# Minibinder variants against an SMI1/KNR4 family protein

The target was an SMI1/KNR4 family protein: MSTTTTELRRFLTITGQRFDNGQSAPEMFSPAVDAAWHELLGTPAYAALCQETAGQPIGHTANNGHGPISWVAAYEETYGPLPDIWFTGTDGNVDQDTLVRYRETGTVVAEWDCSPTGGDGDDDVAPDQPETARR

The starting binder was: HNHNGSKAGRRKRRLKLARRYWALYLKYKKQRKAAKKERVKAIQATRKKYGGSAALPAELQEVRAYYQALSKKLKRKQKRNYKKYKKLMGQ

Folding the sequences together gives this model.
């Protein structure tokens, strides 16, 4: 099992735990791990992976953000320190500043472009307010 | 005979019906939100029944499956009513 596949499995496991507890979606801040996630989306292998890790379907949606990563302590409790792949861009280069701060402080402050969703796919549903009636 | 056959009358009836479909859409949206909250409670109750987070996997998976099916059903009802609303508003 590749390093990115291992980390994606860990991320989905944490996601399932968070959703079971009614907590917010974990932030996918690693472009390298997110790329592996995108490769699997929409395949039967992804459905099986979600069942094995989270026990439920896990969707994927665009959701830009920046700030503290909320699931680092939970990850560390189960798996130990985050490996370097979490700080690696799609070009293979490691974000040394963020990694060094993580190793020194135990916190990760990062950006993300994607978030997991519950398996019902809320992004297909219209906004809360009706369109204005046409005359 | 044409009680509501005027152009203004037909438009008024169409908007009133669209409003009913929007209300149904909101009803099912609220039910999905409530189902998500009830799922959390059901999972917590299942774990507590077996002395903590070590709840039997089969019972936990049954709870997850029940609420996933319920959420999918409610989402389908939401989408159906939104499509009916959109059709009336686009005509």
């Amino acid at each position: 099992m590749s390093t990115t596949t291992t980390e994606l499995r860990r991320f989905l496991t944490i996601t399932g735990q968070r959703f079971d507890n009614g907590q917010s979606a974990p932030e996918m801040f690693s472009p390298a791990v997110d790329a592996a996630w995108h490769e699997l989306l929409g395949t039967p292998a992804y459905a099986a992976l979600c069942q094995e890790t989270a026990g439920q379907p896990i969707g994927h949606t665009a959701n830009n953000g920046h700030g503290p990563i909320s699931w680092v302590a939970a990850y560390e409790e189960t798996y130990g320190p985050l490996p370097d792949i979490w700080f690696t861009g799609t070009d293979g280069n490691v974000d040394q500043d963020t990694l060094v701060r993580y190793r020194e402080t135990g916190t990760v402050v990062a950006e993300w472009d994607c978030s997991p969703t519950g398996g019902d796919g809320d992004d297909d549903v219209a906004p809360d307010q009706p369109e204005t009636a046409r005359r | 005979h044409n009680h509501n056959g005027s152009k203004a009358g037909r438009r008024k009836r169409r908007l009133k019906l669209a409003r009913r479909y929007w209300a149904l859409y909101l009803k099912y949206k609220k039910q999905r939100k409530a189902a998500k909250k009830e799922r959390v409670k059901a999972i917590q109750a299942t774990r507590k029944k077996y002395g903590g987070s070590a709840a039997l996997p089969a019972e936990l998976q049954e709870v997850r499956a029940y609420y996933q099916a319920l959420s999918k059903k409610l989402k389908r009802k939401q989408k159906r009513n939104y499509k009916k609303y959109k059709k009336l508003m686009g005509q």

Every structure and outcome described here was a model's prediction, and none was tested experimentally.

Round 1. The binder's arginine 11 went to tyrosine, tryptophan 22 to methionine, leucine 26 to histidine and lysine 75 to tyrosine. Trp22 had rested against target residues Asp128 to Pro130, while Lys75 had engaged the target's Asp120, Gly121, Asp124 and Val125; the others had little or no contact. Computationally, this variant bound less favorably than the starting design, which remained the current lead. No reliable complex emerged, possibly because both binder helices lost some hold on this long target loop.

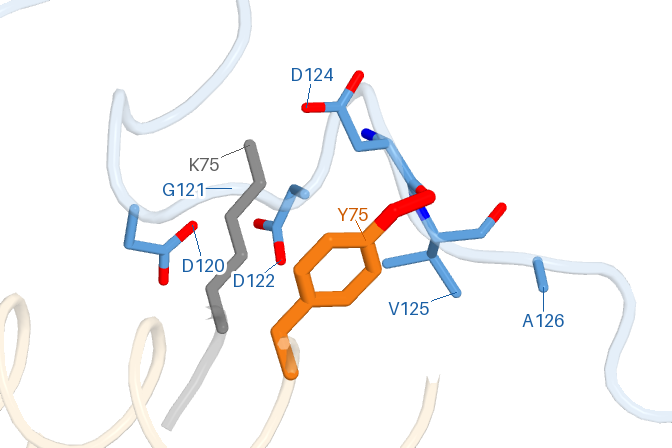
Lysine 75 to tyrosine near target Asp120, Asp124 and Val125, with the old side chain gray, the new one orange and target residues blue. In every panel, a dashed line is a polar contact in that particular model; only those that persist from model to model count as bonds in the text.

Round 2. Arginine 64, in the binder's second helix, went to glutamate. It had formed a salt bridge with target Asp20 and lain against target Gly55. With glutamate in place, the binder was predicted to underperform the current lead. Its placement became uncertain, probably because the charge reversal turned attraction to Asp20 into repulsion.

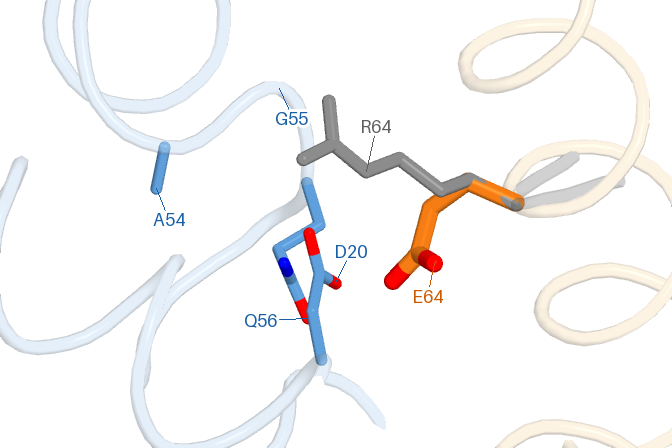
Arginine 64 to glutamate, with target Asp20, Gly55 and Gln56.

Round 3. The swap was lysine 75 to alanine. The lysine had hydrogen-bonded to the target backbone at Asp120 and Gly121, paired with Asp124 and touched Val125. Binding was expected to be neither stronger nor weaker, and the current lead stayed. Ala75 touched only target Gly121, and binder Ser71 lost its hydrogen bond to target Asp120. New hydrogen bonds, from binder Gln61 to target Gln51 and binder Gln68 to target Gly119, may have compensated.

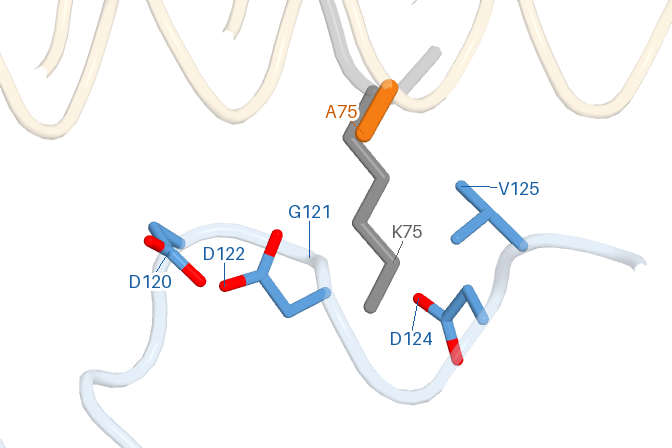
Lysine 75 to alanine, with target Asp120, Gly121 and Asp124.

Round 4. In the first helix, arginine 11 went to lysine and valine 40 to arginine. Only the valine had a steady partner, target Asn21. The pair seemed unfavorable to modelled binding and was dropped. No dependable pose was found; a long, charged side chain may have fitted poorly in the compact valine's place, though neither swap was isolated.

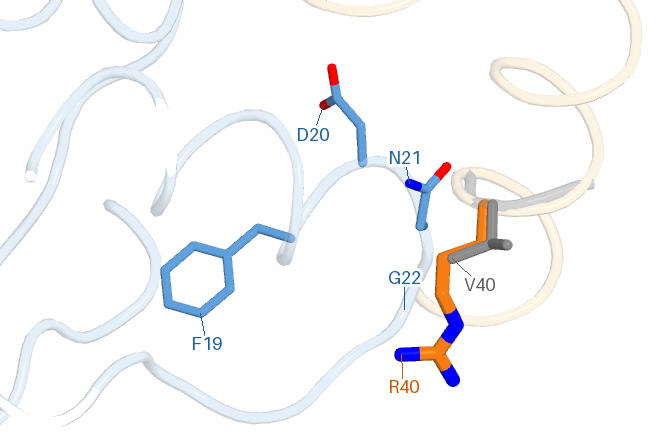
Valine 40 to arginine, with target Asp20 and Asn21.

Round 5. Arginine 39 went to phenylalanine and arginine 47 to lysine. Both had formed salt bridges from the first helix to target Asp20, and Arg39 had also hydrogen-bonded to the target's Gln56 and Phe19 backbone. Computed binding compared unfavorably with the current lead. The new contacts were unresolved, but phenylalanine offered neither charge nor side-chain hydrogen bonds, a plausible cost at so polar a site.

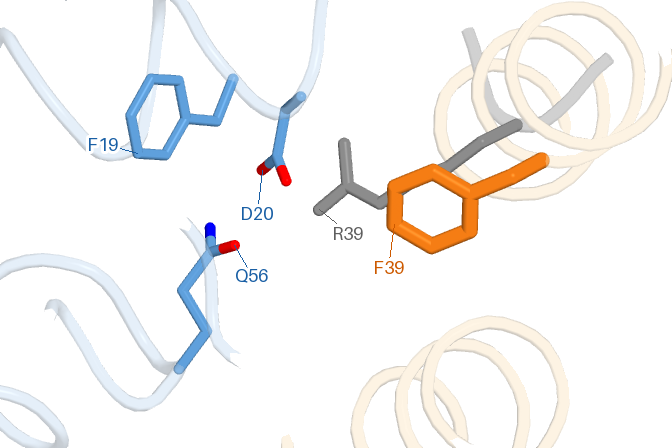
Arginine 39 to phenylalanine, with target Phe19, Asp20 and Gln56.

Round 6. Leucine 15 went to glutamate, tyrosine 25 to phenylalanine, arginine 39 to methionine and arginine 64 to glutamine. Leu15 had no regular partner, Tyr25 had hydrogen-bonded to the target backbone at Ala126 and Pro127, and both arginines had held target Asp20. So altered, the binder fell short of the current lead in the prediction. It took no clear position, perhaps for want of those charges and the tyrosine hydroxyl.

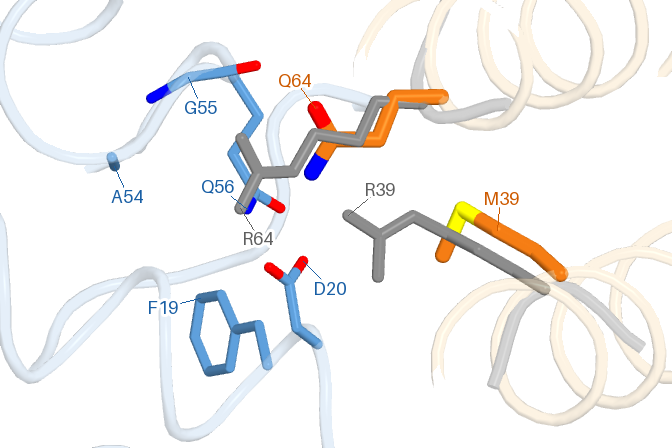
Arginine 39 to methionine and arginine 64 to glutamine, with target Asp20 and Gln56.

Round 7. Arginine 39 went to asparagine, arginine 47 to leucine, arginine 64 to histidine and methionine 89 to tyrosine. The arginines had surrounded target Asp20, while Met89 had grazed target Thr132. There was reason to expect weaker binding than the current lead's. The binder could not be placed reliably, most likely because the positive cluster around Asp20 was gone.

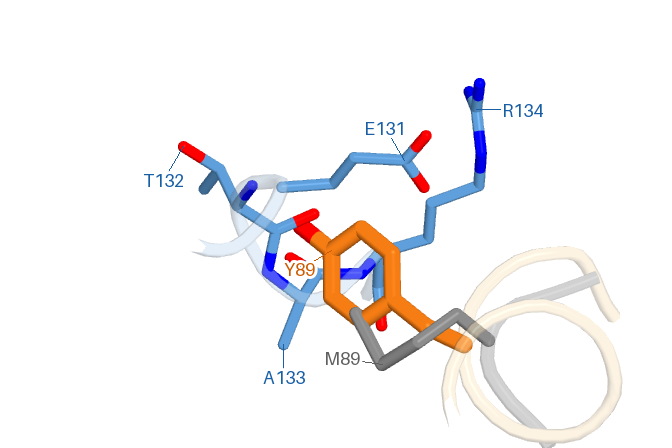
Methionine 89 to tyrosine, with target Glu131 to Arg134.

Round 8. Arginine 11 went to lysine, arginine 39 to histidine, arginine 47 to proline and serine 71 to threonine. Arg39 and Arg47 had paired with target Asp20, and Ser71 had hydrogen-bonded to target Asp120. Placed in the current lead, the set appeared to harm predicted binding. No settled interface resulted; besides removing a charge, proline may have disturbed the first helix.

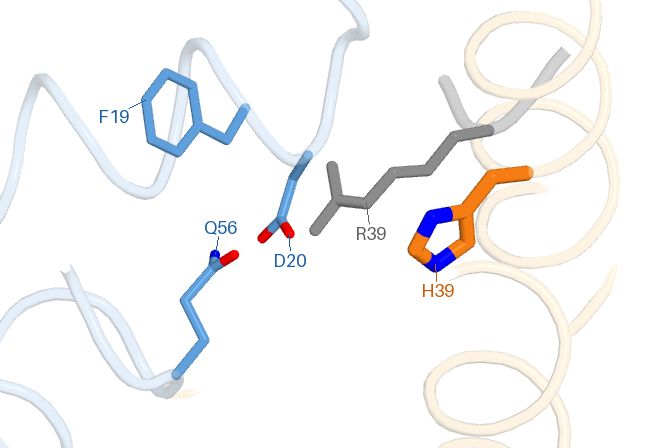
Arginine 39 to histidine, with target Phe19, Asp20 and Gln56.

Round 9. Arginine 39 went to asparagine and valine 40 to serine. Together these neighbors had covered the target's Phe19 to Asn21 and Gln56. In the calculation, the variant bound less well than the current lead. Its pose was doubtful. Asparagine was probably too short to replace arginine, and serine may have offered too little packing surface.

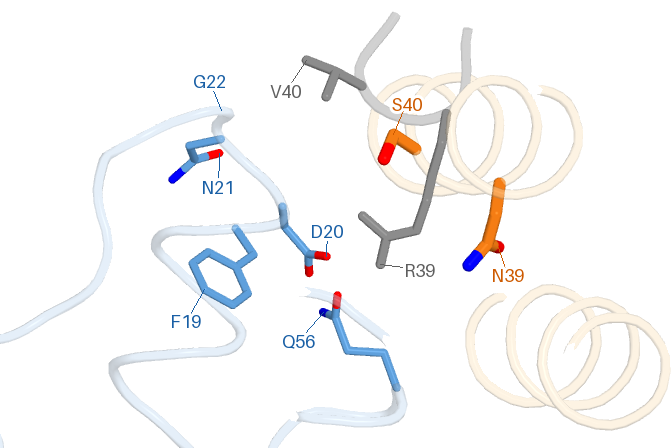
Valine 40 to serine and arginine 39 to asparagine, with target Asp20 and Asn21.

Round 10. Valine 40 went to arginine and methionine 89 to leucine. The valine had sat against target Asn21, and the methionine had only brushed target Thr132. With both swaps, the binder was predicted to trail the current lead. No trustworthy contacts emerged. Arg40, shared with round 4, was the likelier cause, although it was never tried alone.

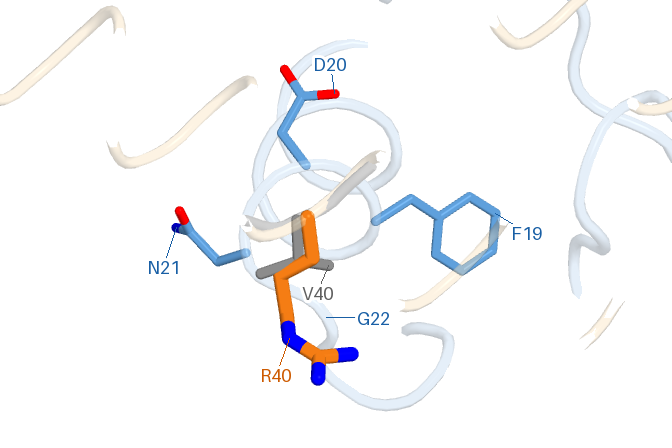
Valine 40 to arginine, with target Phe19 to Gly22.

Round 11. The only swap was arginine 39 to histidine, at the position that had linked target Phe19, Asp20 and Gln56. Binding was expected to weaken relative to the current lead. This change alone left the complex ill defined, suggesting that the shorter, mostly neutral histidine lacked the reach and charge needed there.

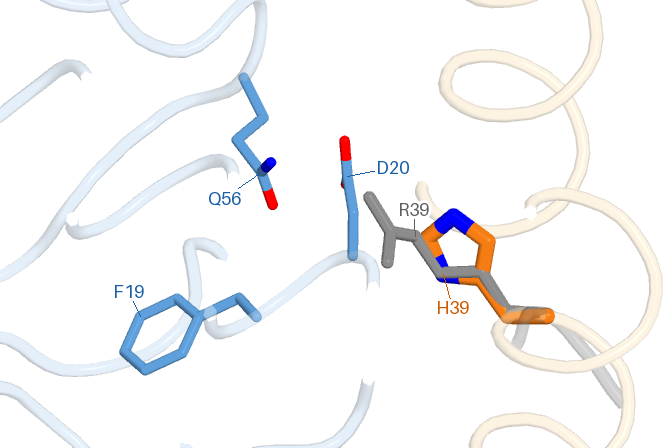
Arginine 39 to histidine, beside target Phe19, Asp20 and Gln56.

Round 12. Lysine 29 went to leucine, isoleucine 43 to alanine, arginine 64 to aspartate and methionine 89 to isoleucine. Lys29 had paired with target Asp128, Ile43 and Arg64 had both met target Asp20, and Met89 had been peripheral. The combination seemed detrimental to computed binding and was not kept. No firm pose was obtained. As in round 2, an acid at position 64 may have repelled Asp20, though the other swaps could have contributed.

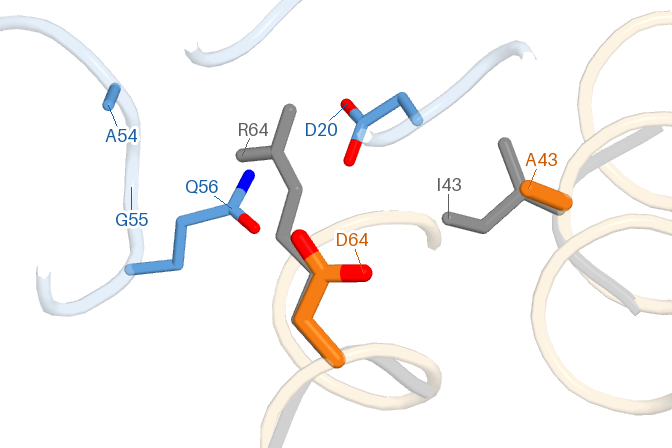
Arginine 64 to aspartate and isoleucine 43 to alanine, with target Asp20 and Gly55.

Round 13. Arginine 11 went to histidine, tyrosine 25 to arginine, arginine 39 to leucine and lysine 79 to leucine. Only Tyr25, at target Ala126 and Pro127, and Arg39, around target Asp20, had made lasting contacts. Computationally, the variant bound worse than the current lead. Its geometry was unclear. Losing Arg39 could have sufficed, so little could be inferred about the rest.

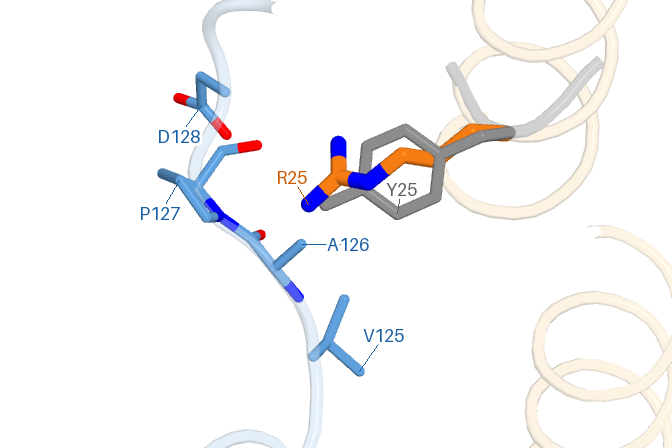
Tyrosine 25 to arginine, with target Val125 to Asp128.

Round 14. Alanine 8 and arginine 11 each went to lysine. Both lay early in the first helix, without consistent target contact. With these lysines, the binder roughly matched the current lead in predicted binding, and they were not carried forward. The result suited positions outside the interface, though this variant's pose was also uncertain.

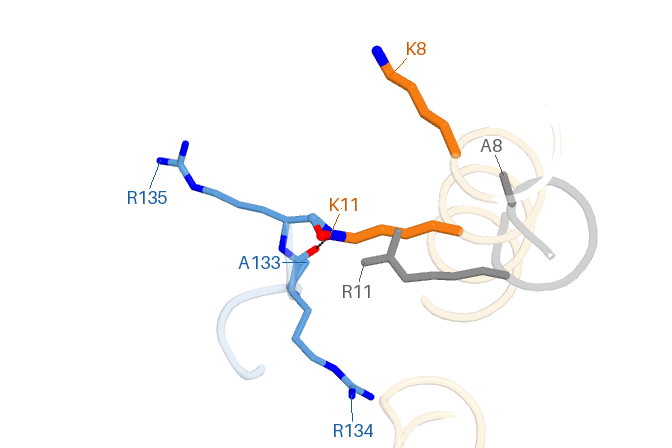
Arginine 11 to lysine and alanine 8 to lysine, with target Ala133 to Arg135.

Round 15. Glutamine 61, in the second helix, went to asparagine. It had only skimmed target Gln51 and Gly55. There was reason to expect stronger binding, and the variant became the current lead. The shorter amide touched those residues just as lightly. Elsewhere, binder Trp22, Arg64 and Tyr82 gained packing against target Ala126, Gln56 and Val125 respectively, while binder Lys75 lost touch with Val125. The local contacts did not explain the gain; a small shift in seating might have.

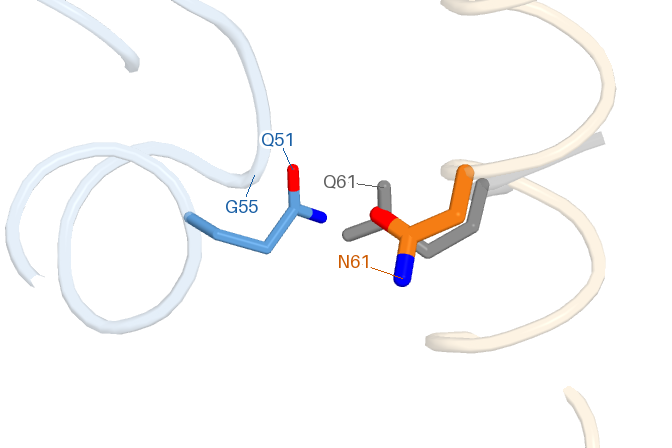
Glutamine 61 to asparagine, with target Gln51 and Gly55.

Round 16. With Asn61 retained, isoleucine 43 went to tyrosine. The isoleucine had pressed against target Asp20 from between binder Arg39 and Arg47. The swap appeared highly unfavorable to predicted binding and was discarded. No convincing complex remained, perhaps because the bulky ring crowded Asp20 away from its arginine partners.

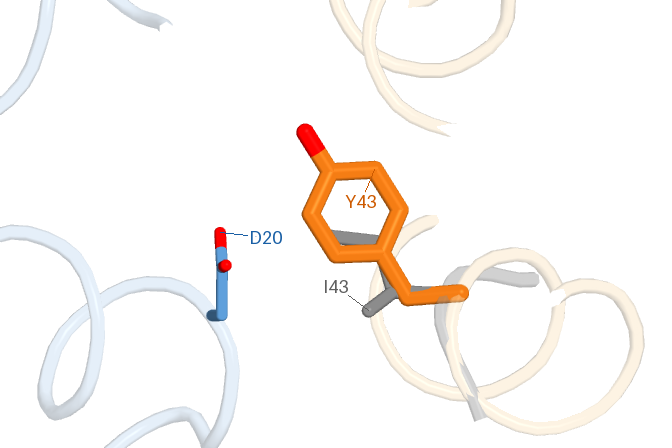
Isoleucine 43 to tyrosine, with target Asp20.

Round 17. Lysine 29 and methionine 89 each went to arginine. In the current lead, Lys29 had bridged target Asp124 and Asp128, and Met89 had grazed target Glu131 to Arg134. Computationally, this binder bound far more favorably, and it became the current lead. Arg29 lay against Asp124 and kept that salt bridge alone. Binder Tyr25 and Gln68 gained hydrogen bonds to the target backbone at Asp124 and Gly119, while binder Tyr85 lost its bond to target Glu131. Arg89 sat near the similarly charged target Arg134, so Arg29 looked the likelier help, though the swaps were not separated.

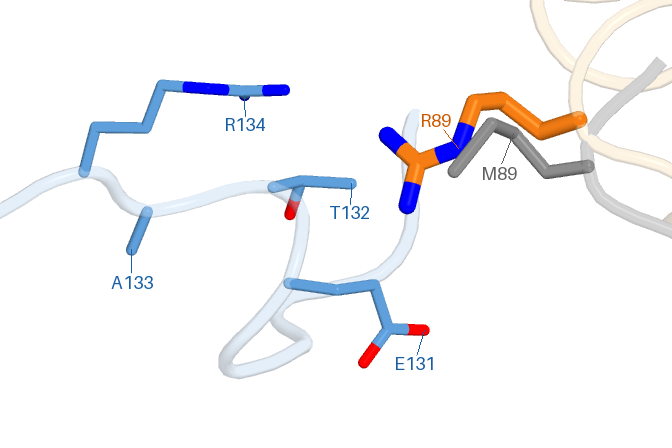
Methionine 89 to arginine, with target Glu131 to Arg134.

Round 18. Arginine 19 went to asparagine, glutamine 68 to leucine, lysine 72 to leucine and arginine 89 back to methionine. Arg19 had lacked a steady partner, Gln68 had met target Pro57 and Gly119, Lys72 had brushed Gly119, and Arg89 had faced target Arg134. With these swaps, the binder was predicted to outperform the current lead, and replaced it. Leu68 covered the target's Pro57, Gly119 and Asp120, Leu72 also reached Asp120, Met89 settled on target Thr132, and Asn19 skimmed target Thr132 and Ala133. Broader packing and relief of charge repulsion were both plausible reasons, but no single swap could be credited.

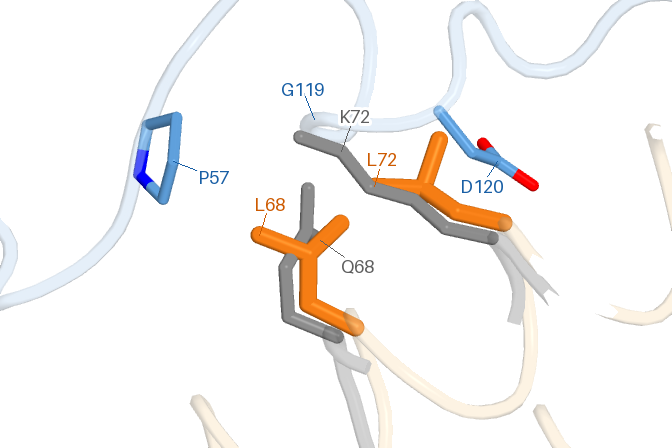
Glutamine 68 to leucine and lysine 72 to leucine, with target Pro57, Gly119 and Asp120.

The best design overall came from round 18: HNHNGSKAGRRKRRLKLANRYWALYLKYRKQRKAAKKERVKAIQATRKKYGGSAALPAELNEVRAYYLALSLKLKRKQKRNYKKYKKLMGQ

It differed from the start by Asn19, Arg29, Asn61, Leu68 and Leu72. Its predicted binding was far better, and its interface was modelled with confidence.

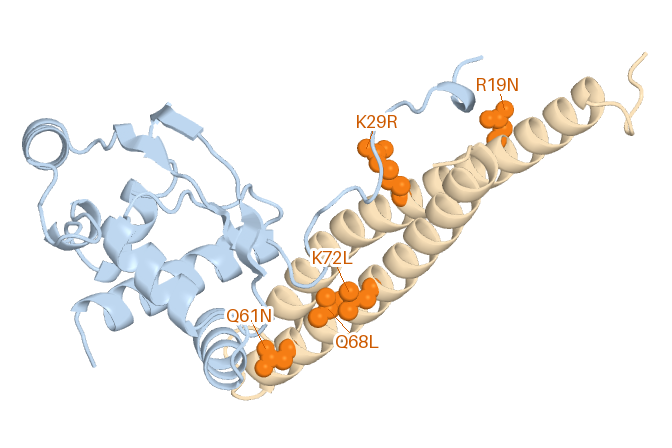
The whole final complex, with the target pale blue, the binder pale orange and side chains that differ from the start as orange spheres.

The predictions favored a binder that met the target's acidic patches with long, positive side chains. Binder Arg39, Arg47 and Arg64 surrounded target Asp20, with aliphatic Val40 and Ile43 alongside; single swaps supported Arg39, Ile43 and Arg64 most directly. Binder Arg29, Arg32, Lys36 and Lys75 paired with the aspartates of the target loop from Asp120 to Asp124, although alanine was tolerated at position 75.

Around these charges, the favored design laid aromatic Trp22, Tyr25, Tyr82 and Tyr85 along target Val125 to Pro130. It also had asparagine at 61, leucines at 68 and 72 against target Asp120, and an uncharged methionine at 89. The predictions argued against an acid at binder position 64, a bulky ring at 43, any of the tried replacements for Arg39 and, less certainly, arginine at 40.